# Mutating a nanobody against a PqqD family protein

Target, a PqqD family protein: MAKVDFKNLRVQATIEGDPIIVDTRKELGNLVWGAARDIAVSDFGKEIYFSDGPIEVGEETAKEILSILDISSASAPLRRALIEALTPKRLPAKKGK

Starting nanobody, numbered sequentially: EVQLVESGGGVVQPGGSLRLSCAASGFTFSSSGMYWYRQAAGIERELIASITSDGTTQYVDSVKGRFTISRDNSENTMYLQMNSLRAEDTGLYYCAANPSGGSPSVFLIPLYWGQGTLVTVSS

The two are predicted to dock like this:
Amino acid sequence: MAKVDFKNLRVQATIEGDPIIVDTRKELGNLVWGAARDIAVSDFGKEIYFSDGPIEVGEETAKEILSILDISSASAPLRRALIEALTPKRLPAKKGK
Amino acid sequence: EVQLVESGGGVVQPGGSLRLSCAASGFTFSSSGMYWYRQAAGIERELIASITSDGTTQYVDSVKGRFTISRDNSENTMYLQMNSLRAEDTGLYYCAANPSGGSPSVFLIPLYWGQGTLVTVSS
Repeated sequence: MAKVDFKNLRVQATIEGDPIIVDTRKELGNLVWGAARDIAVSDFGKEIYFSDGPIEVGEETAKEILSILDISSASAPLRRALIEALTPKRLPAKKGK
Repeated sequence: EVQLVESGGGVVQPGGSLRLSCAASGFTFSSSGMYWYRQAAGIERELIASITSDGTTQYVDSVKGRFTISRDNSENTMYLQMNSLRAEDTGLYYCAANPSGGSPSVFLIPLYWGQGTLVTVSS
């Protein structure tokens, strides 16, 4: 599971500049609400929209959000930031043995 | 070459006013959404206001009612009228653009940035 703060997403807007802070809640929440095929994922759009701080994103929900981004108007820096945020890091050298 | 040049920054007392300008060149200004960002010392740049190519405006809550974004497409210029200034408004103010669309969106991360104009509100 990923834990994402959609209010304060850090985005690398330029190659050498400092990151900017993007509040994605309203636009991403509405996009997920309207574009998701799964009703439960669509309902998660409301959780994004109204969030205030990090929220948990299930693995299947994260995959559908990224699919929706592929057909959206989101520019590459935003897509890169969301891909990184929605892809949880694994512990080094540990695979589910 | 795309250029965005901010001007109008300065030192002002709390409660005072300033008007910022952004002169744009090198792209079709009249069809592009435009943005104002600001950066206080020690924090990342944040969006404070945006305006569509046809003049529809949006603001973050901290500036609503005090700041007014506008544009003059015949002069390729965007403005930010800042009233009732507070110490926390101190920072570097950036003009920004993404010519890919006429409607500003957090999804359309600005491609072009000005150098910034400094606003200092002395308490």

All structures and binding effects here are computed predictions, not measurements.

## Trial 1: p.Ile109Leu, p.Pro110Ile

Problem: What follows from reshaping two nonpolar neighbours in the binder's CDR3 loop?

Solution: The variant ranks lower, so the start remains the running best. Neither design docks reliably, leaving no contacts to explain why.

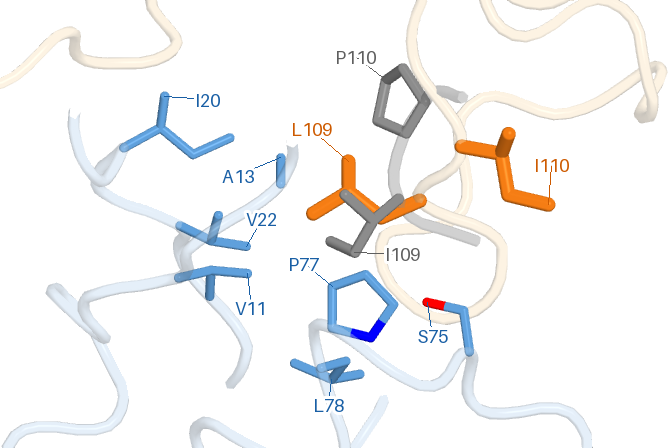
p.Ile109Leu and p.Pro110Ile (old side chains gray, new orange) near target Val11, Pro77 and Leu78 (blue). The close-ups each come from a single predicted structure, whose polar contacts are dashed; the text counts only contacts that most of the models share.

## Trial 2: p.Gly33Ile, p.Phe107Leu

Problem: What if CDR1 gains bulk while CDR3 loses an aromatic ring?

Solution: Predicted binding is reduced, and both mutations are dropped. Placement is again too uncertain to interpret.

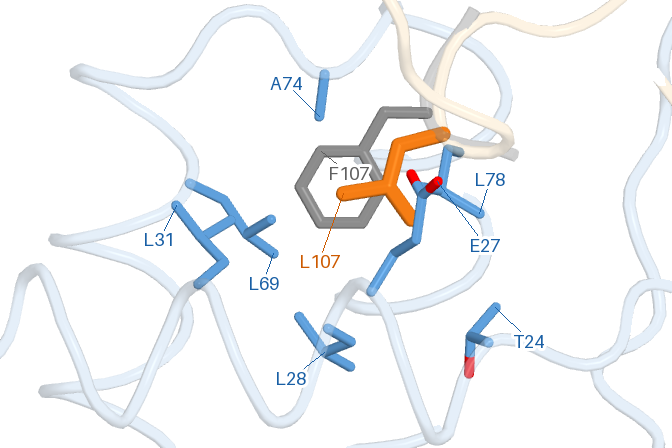
p.Phe107Leu near target Leu28, Leu31 and Leu78.

## Trial 3: p.Leu108Met, p.Leu111Ile

Problem: How does replacing two CDR3 leucines with other hydrophobic residues fare?

Solution: The design ranks higher and becomes the running best. It now docks credibly, with Met108 grazing target Ser73 and Ser75, while Ile111 makes no lasting contact. Flexible methionine may suit that target loop, but either mutation could be responsible.

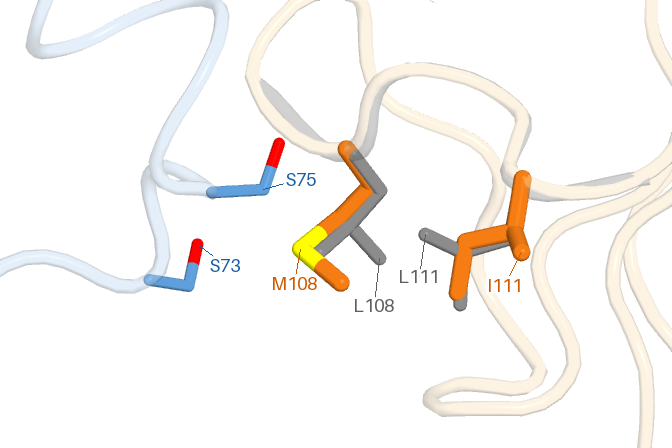
p.Leu108Met and p.Leu111Ile with target Ser73 and Ser75.

## Trial 4: p.Asn98Trp, p.Ser100Gly, p.Pro104Asn

Problem: What happens when CDR3 gains a large ring and more backbone freedom?

Solution: Predicted binding is improved, and all three mutations carry forward. None of these positions touches the target consistently before or after, so contacts do not explain the gain.

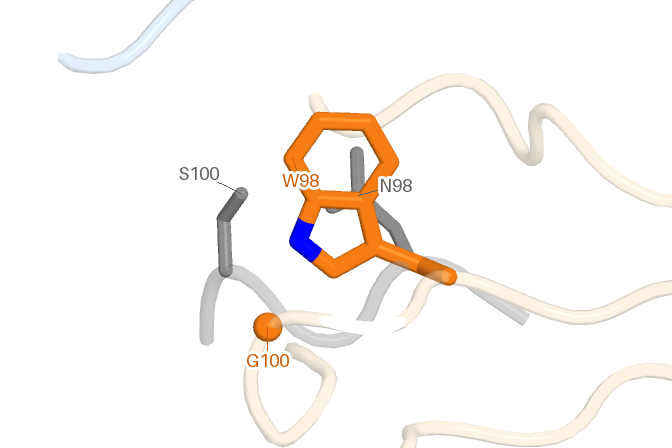
p.Asn98Trp and p.Ser100Gly, with no target residue near enough to draw.

## Trial 5: p.Ser31Asp, p.Val106Leu, p.Phe107Leu

Problem: What do an acid in CDR1 and two leucines in CDR3 do?

Solution: They are predicted to weaken binding sharply and are discarded. Binder Val106 lay against target Val22 and Glu27, and Phe107 against Glu27, Leu28, Leu31, Ala74 and Leu78; Ser31 had no regular partner. The variant cannot be placed reliably, perhaps because leucine underfills phenylalanine's mostly hydrophobic pocket.

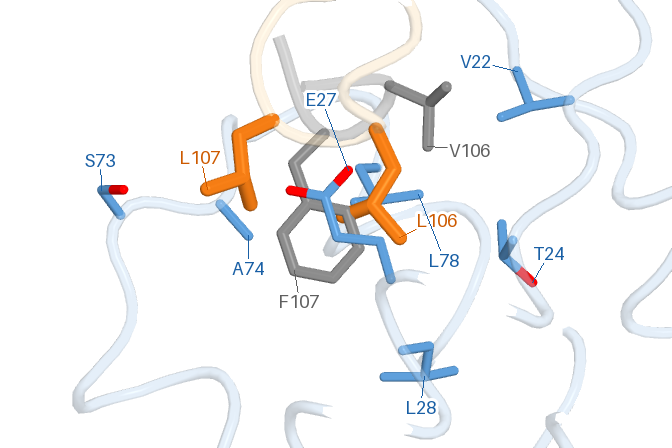
p.Phe107Leu and p.Val106Leu near target Val22, Glu27 and Leu28.

## Trial 6: p.Gln58Arg, p.Gly101Ser, p.Gly102Ser

Problem: What do a positive charge in CDR2 and two serines in CDR3 do?

Solution: They are predicted to boost binding, giving a new running best. Unlike Gln58, Arg58 reaches target Glu27 and forms a salt bridge, a plausible source of the gain since neither serine engages the target. Binder Leu47 also gains a backbone hydrogen bond with target Ile21, although binder Trp113 leaves target Ala13 and binder Lys64 approaches the target's like-charged Lys26.

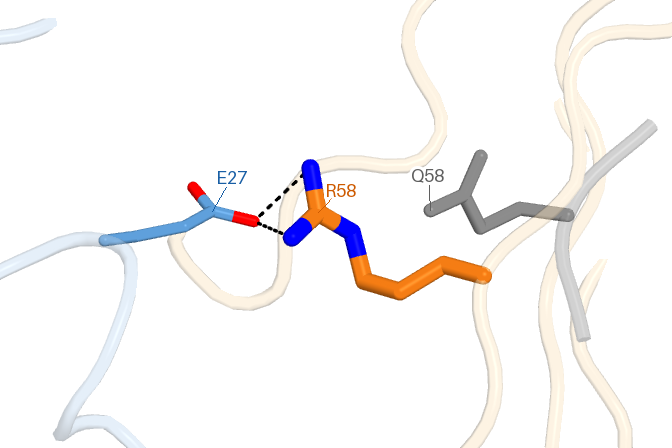
p.Gln58Arg with target Glu27.

## Trial 7: p.Ile109Glu, p.Pro110Leu

Problem: How does CDR3 respond to gaining an acid and losing a proline?

Solution: The variant ranks far lower and is dropped. Ile109 nestled among target Val11, Ala13, Pro77 and Leu78, while Pro110 made no stable contact. Docking becomes uncertain, plausibly because burying a charge in that nonpolar patch is costly.

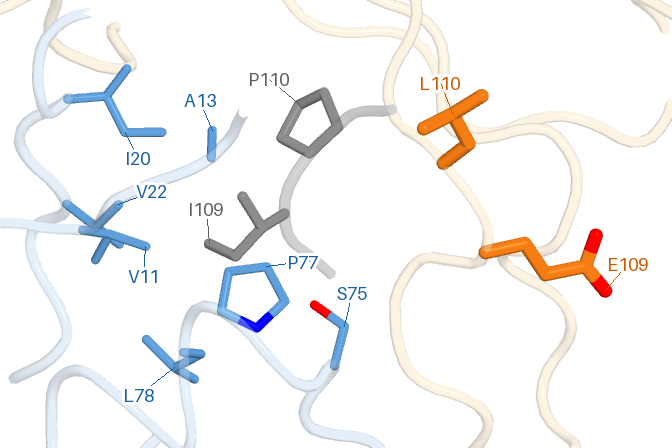
p.Ile109Glu and p.Pro110Leu overlaid on the earlier pose, near target Val11, Ala13 and Leu78.

## Trial 8: p.Trp98Ser, p.Ile109Leu

Problem: What if binder position 98 shrinks and Ile109 becomes its isomer?

Solution: The modelled interface deteriorates greatly, so the running best stands. Leu109 keeps the same nonpolar partners but loses the backbone hydrogen bond to target Ser75, and Ser98 loses tryptophan's light touch there. The bond between binder Leu47 and target Ile21 also disappears. Altered branching may shift the backbone, though the two mutations' effects are not separated.

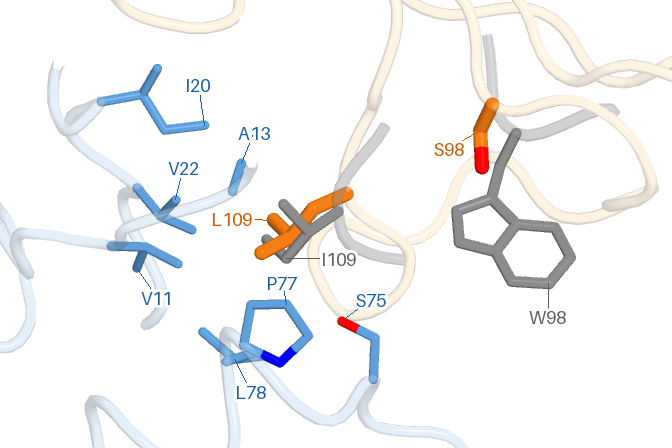
p.Ile109Leu and p.Trp98Ser near target Val11, Ser75 and Pro77.

## Trial 9: p.Ser105Asn, p.Met108Gln, p.Ile109Tyr

Problem: How do two amides and a phenol fare in CDR3?

Solution: Predicted binding is greatly reduced, and none is kept. Ser105 hydrogen-bonded to target Glu27 and Met108 rested on target Ser73; now no dependable arrangement emerges. Tyrosine may be too bulky for the patch Ile109 occupied.

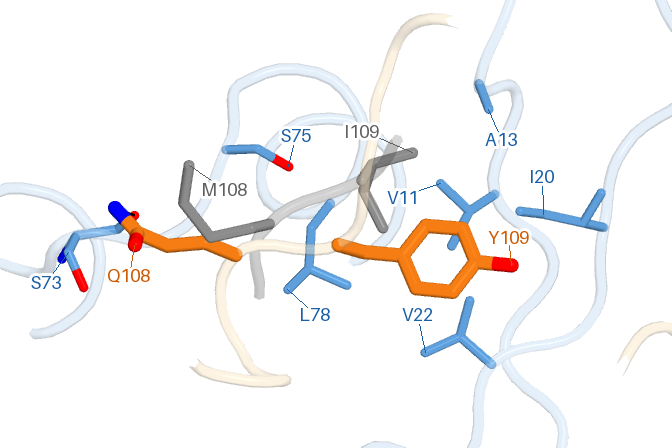
p.Ile109Tyr and p.Met108Gln near target Val11, Ser73 and Leu78.

## Trial 10: p.Ser105Asn, p.Val106Ala, p.Phe107Arg

Problem: What comes of making this CDR3 stretch less hydrophobic?

Solution: The set is predicted to diminish binding severely and is discarded. The model no longer settles on a placement. Arginine probably brings charge among the target leucines that surrounded Phe107, while alanine offers less packing surface than Val106.

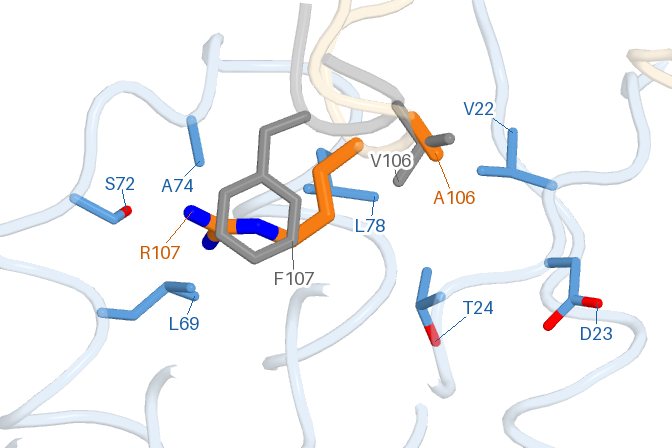
p.Phe107Arg and p.Val106Ala overlaid on the earlier pose, near target Val22, Ala74 and Leu78.

## Trial 11: p.Arg58Gln, p.Asn104Pro

Problem: What happens when two binder positions revert to their starting residues?

Solution: The design ranks lower, so Arg58 and Asn104 stay. Neutral Gln58 loses the salt bridge to target Glu27, and binder Leu47 loses its bond with target Ile21, although Trp98 settles against target Ser75. Position 104 has no persistent contact either way, which suggests the charge pair matters.

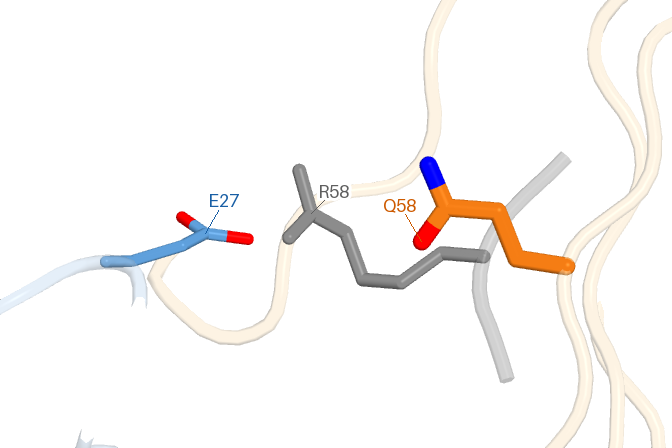
p.Arg58Gln with target Glu27.

## Trial 12: p.Gly33Ile, p.Thr56Gly

Problem: What if CDR1 loses a glycine and CDR2 gains one?

Solution: The modelled interface improves, making this the running best. Neither position engages the target before or after, so the effect is probably indirect. Binder Arg58 gains a hydrogen bond to target Asp23's backbone, binder Asp61 forms a salt bridge with target Arg25, and Trp98 rests against target Ser75. Meanwhile, target Glu27 loses Arg58's packing and Ser105's hydrogen bond, and Val106 leaves target Val22.

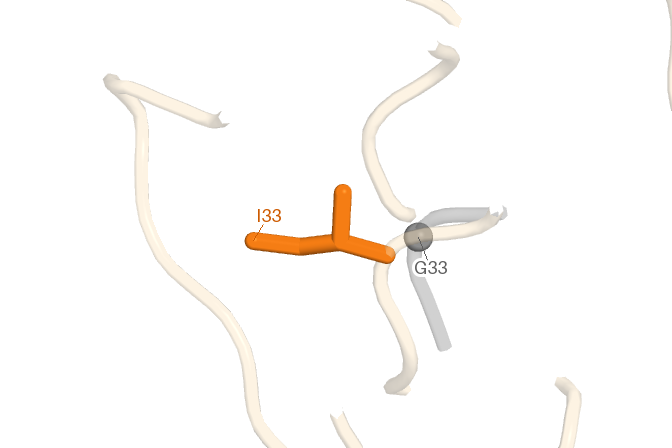
p.Gly33Ile, with no target residue near enough to draw.

## Trial 13: p.Ser102Thr, p.Val106Asp, p.Met108Thr

Problem: How do two threonines and an aspartate fare in CDR3?

Solution: They are predicted to weaken binding greatly and are dropped. Val106 lay against target Thr24 and Glu27, Met108 covered target Ser73 and Ala74, and Ser102 skimmed Ser73. Docking is now unreliable, possibly because Asp106 repels Glu27.

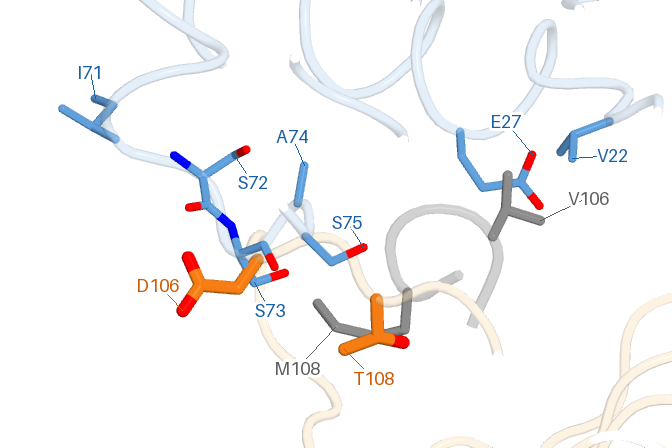
p.Val106Asp and p.Met108Thr overlaid on the earlier pose, near target Glu27, Ser73 and Ala74.

## Trial 14: p.Phe107Tyr, p.Ile109Leu

Problem: What follows from two conservative CDR3 mutations?

Solution: The variant ranks far lower, leaving the running best unchanged. Both original residues occupied nonpolar sites and hydrogen-bonded through their backbones to target Ser75; their replacements yield no trustworthy pose. Burying tyrosine's hydroxyl may be costly, but Leu109 could also be responsible.

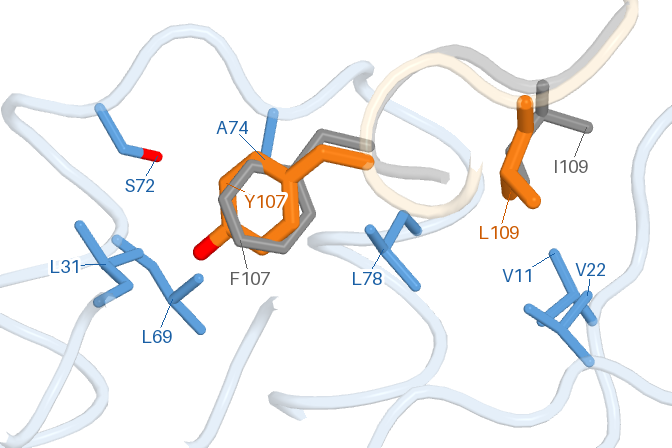
p.Phe107Tyr and p.Ile109Leu near target Val11, Leu31 and Leu78.

## Trial 15: p.Arg58Asn, p.Phe107Ser

Problem: What do small polar residues do at these CDR2 and CDR3 positions?

Solution: Predicted binding is sharply reduced, and neither is retained. The variant has no convincing placement. Asparagine cannot reproduce Arg58's salt bridge to target Glu27, and serine would probably leave Phe107's pocket largely empty.

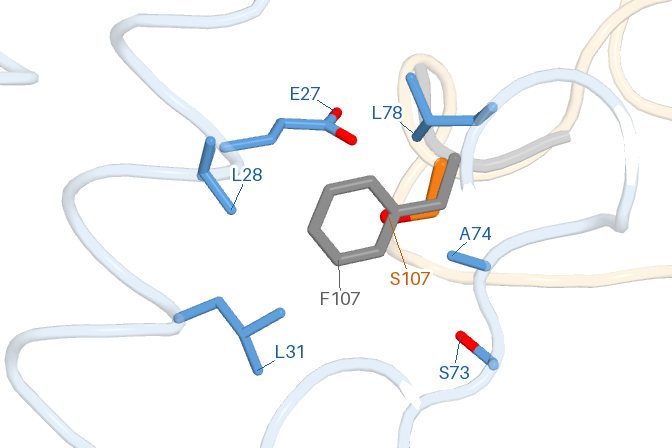
p.Phe107Ser near target Leu28, Leu31 and Leu78.

## Trial 16: p.Trp98Asn, p.Phe107Trp

Problem: What if CDR3 carries its tryptophan at 107 instead of 98?

Solution: The modelled interface deteriorates greatly, and the pair is discarded. Trp107 keeps phenylalanine's contacts and adds target Leu82, while Asn98 loses touch with target Ser75. Binder Glu46 and Leu47 lose their contacts with target Ile21, and Arg58 its bond to target Asp23. The larger ring may displace the nanobody, though losing Trp98 could also contribute.

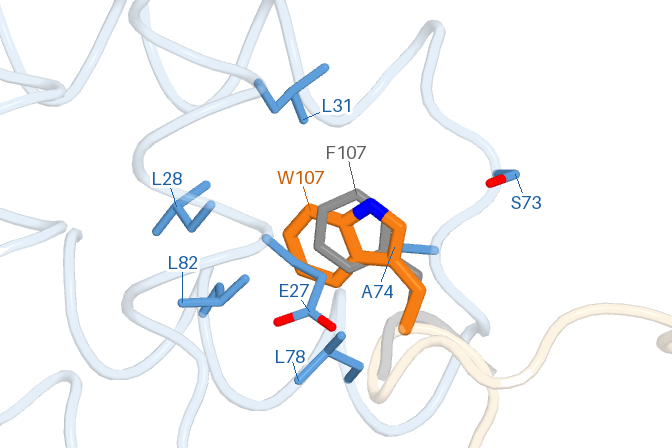
p.Phe107Trp near target Leu28, Leu31, Leu78 and Leu82.

## What this target wants

The overall best comes from trial 12 and ranks far higher than the start, with a moderately confident predicted interface. It carries p.Gly33Ile, p.Thr56Gly, p.Gln58Arg, p.Asn98Trp, p.Ser100Gly, p.Gly101Ser, p.Gly102Ser, p.Pro104Asn, p.Leu108Met and p.Leu111Ile.

Final nanobody: EVQLVESGGGVVQPGGSLRLSCAASGFTFSSSIMYWYRQAAGIERELIASITSDGGTRYVDSVKGRFTISRDNSENTMYLQMNSLRAEDTGLYYCAAWPGSSSNSVFMIPIYWGQGTLVTVSS

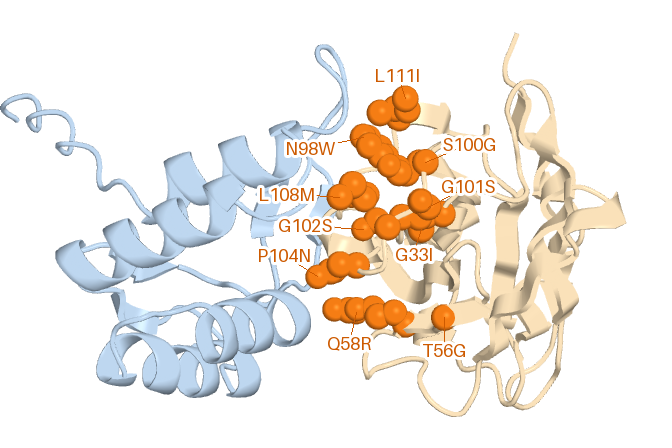
The final complex, with the target pale blue, the binder pale orange and mutated side chains as orange spheres.

The predictions favor a closely fitted hydrophobic stretch in CDR3: compact Val106 against target Thr24 and Glu27, aromatic Phe107 among the target's helical Leu28, Leu31 and Leu78, flexible Met108 over target Ser73 and Ala74, and branched Ile109 against target Val11, Ala13, Pro77 and Leu78. The backbones of Phe107 and Ile109 hydrogen-bond to target Ser75, which Trp98 also touches.

Around this core, they favor complementary charges, pairing binder Arg58, Asp61 and Glu44 with target Glu27, Arg25 and Arg10, respectively. The framework also holds a target strand: binder Arg45 and Leu47 make backbone hydrogen bonds with target Ile21, while binder Tyr37 and Trp113 cover target Ile20.

Every trial combines mutations, so individual preferences remain inferences. Still, the predictions argue against adding charge or polarity at binder positions 106 to 109, resizing Val106 or Phe107, changing Ile109's branching, or neutralizing Arg58.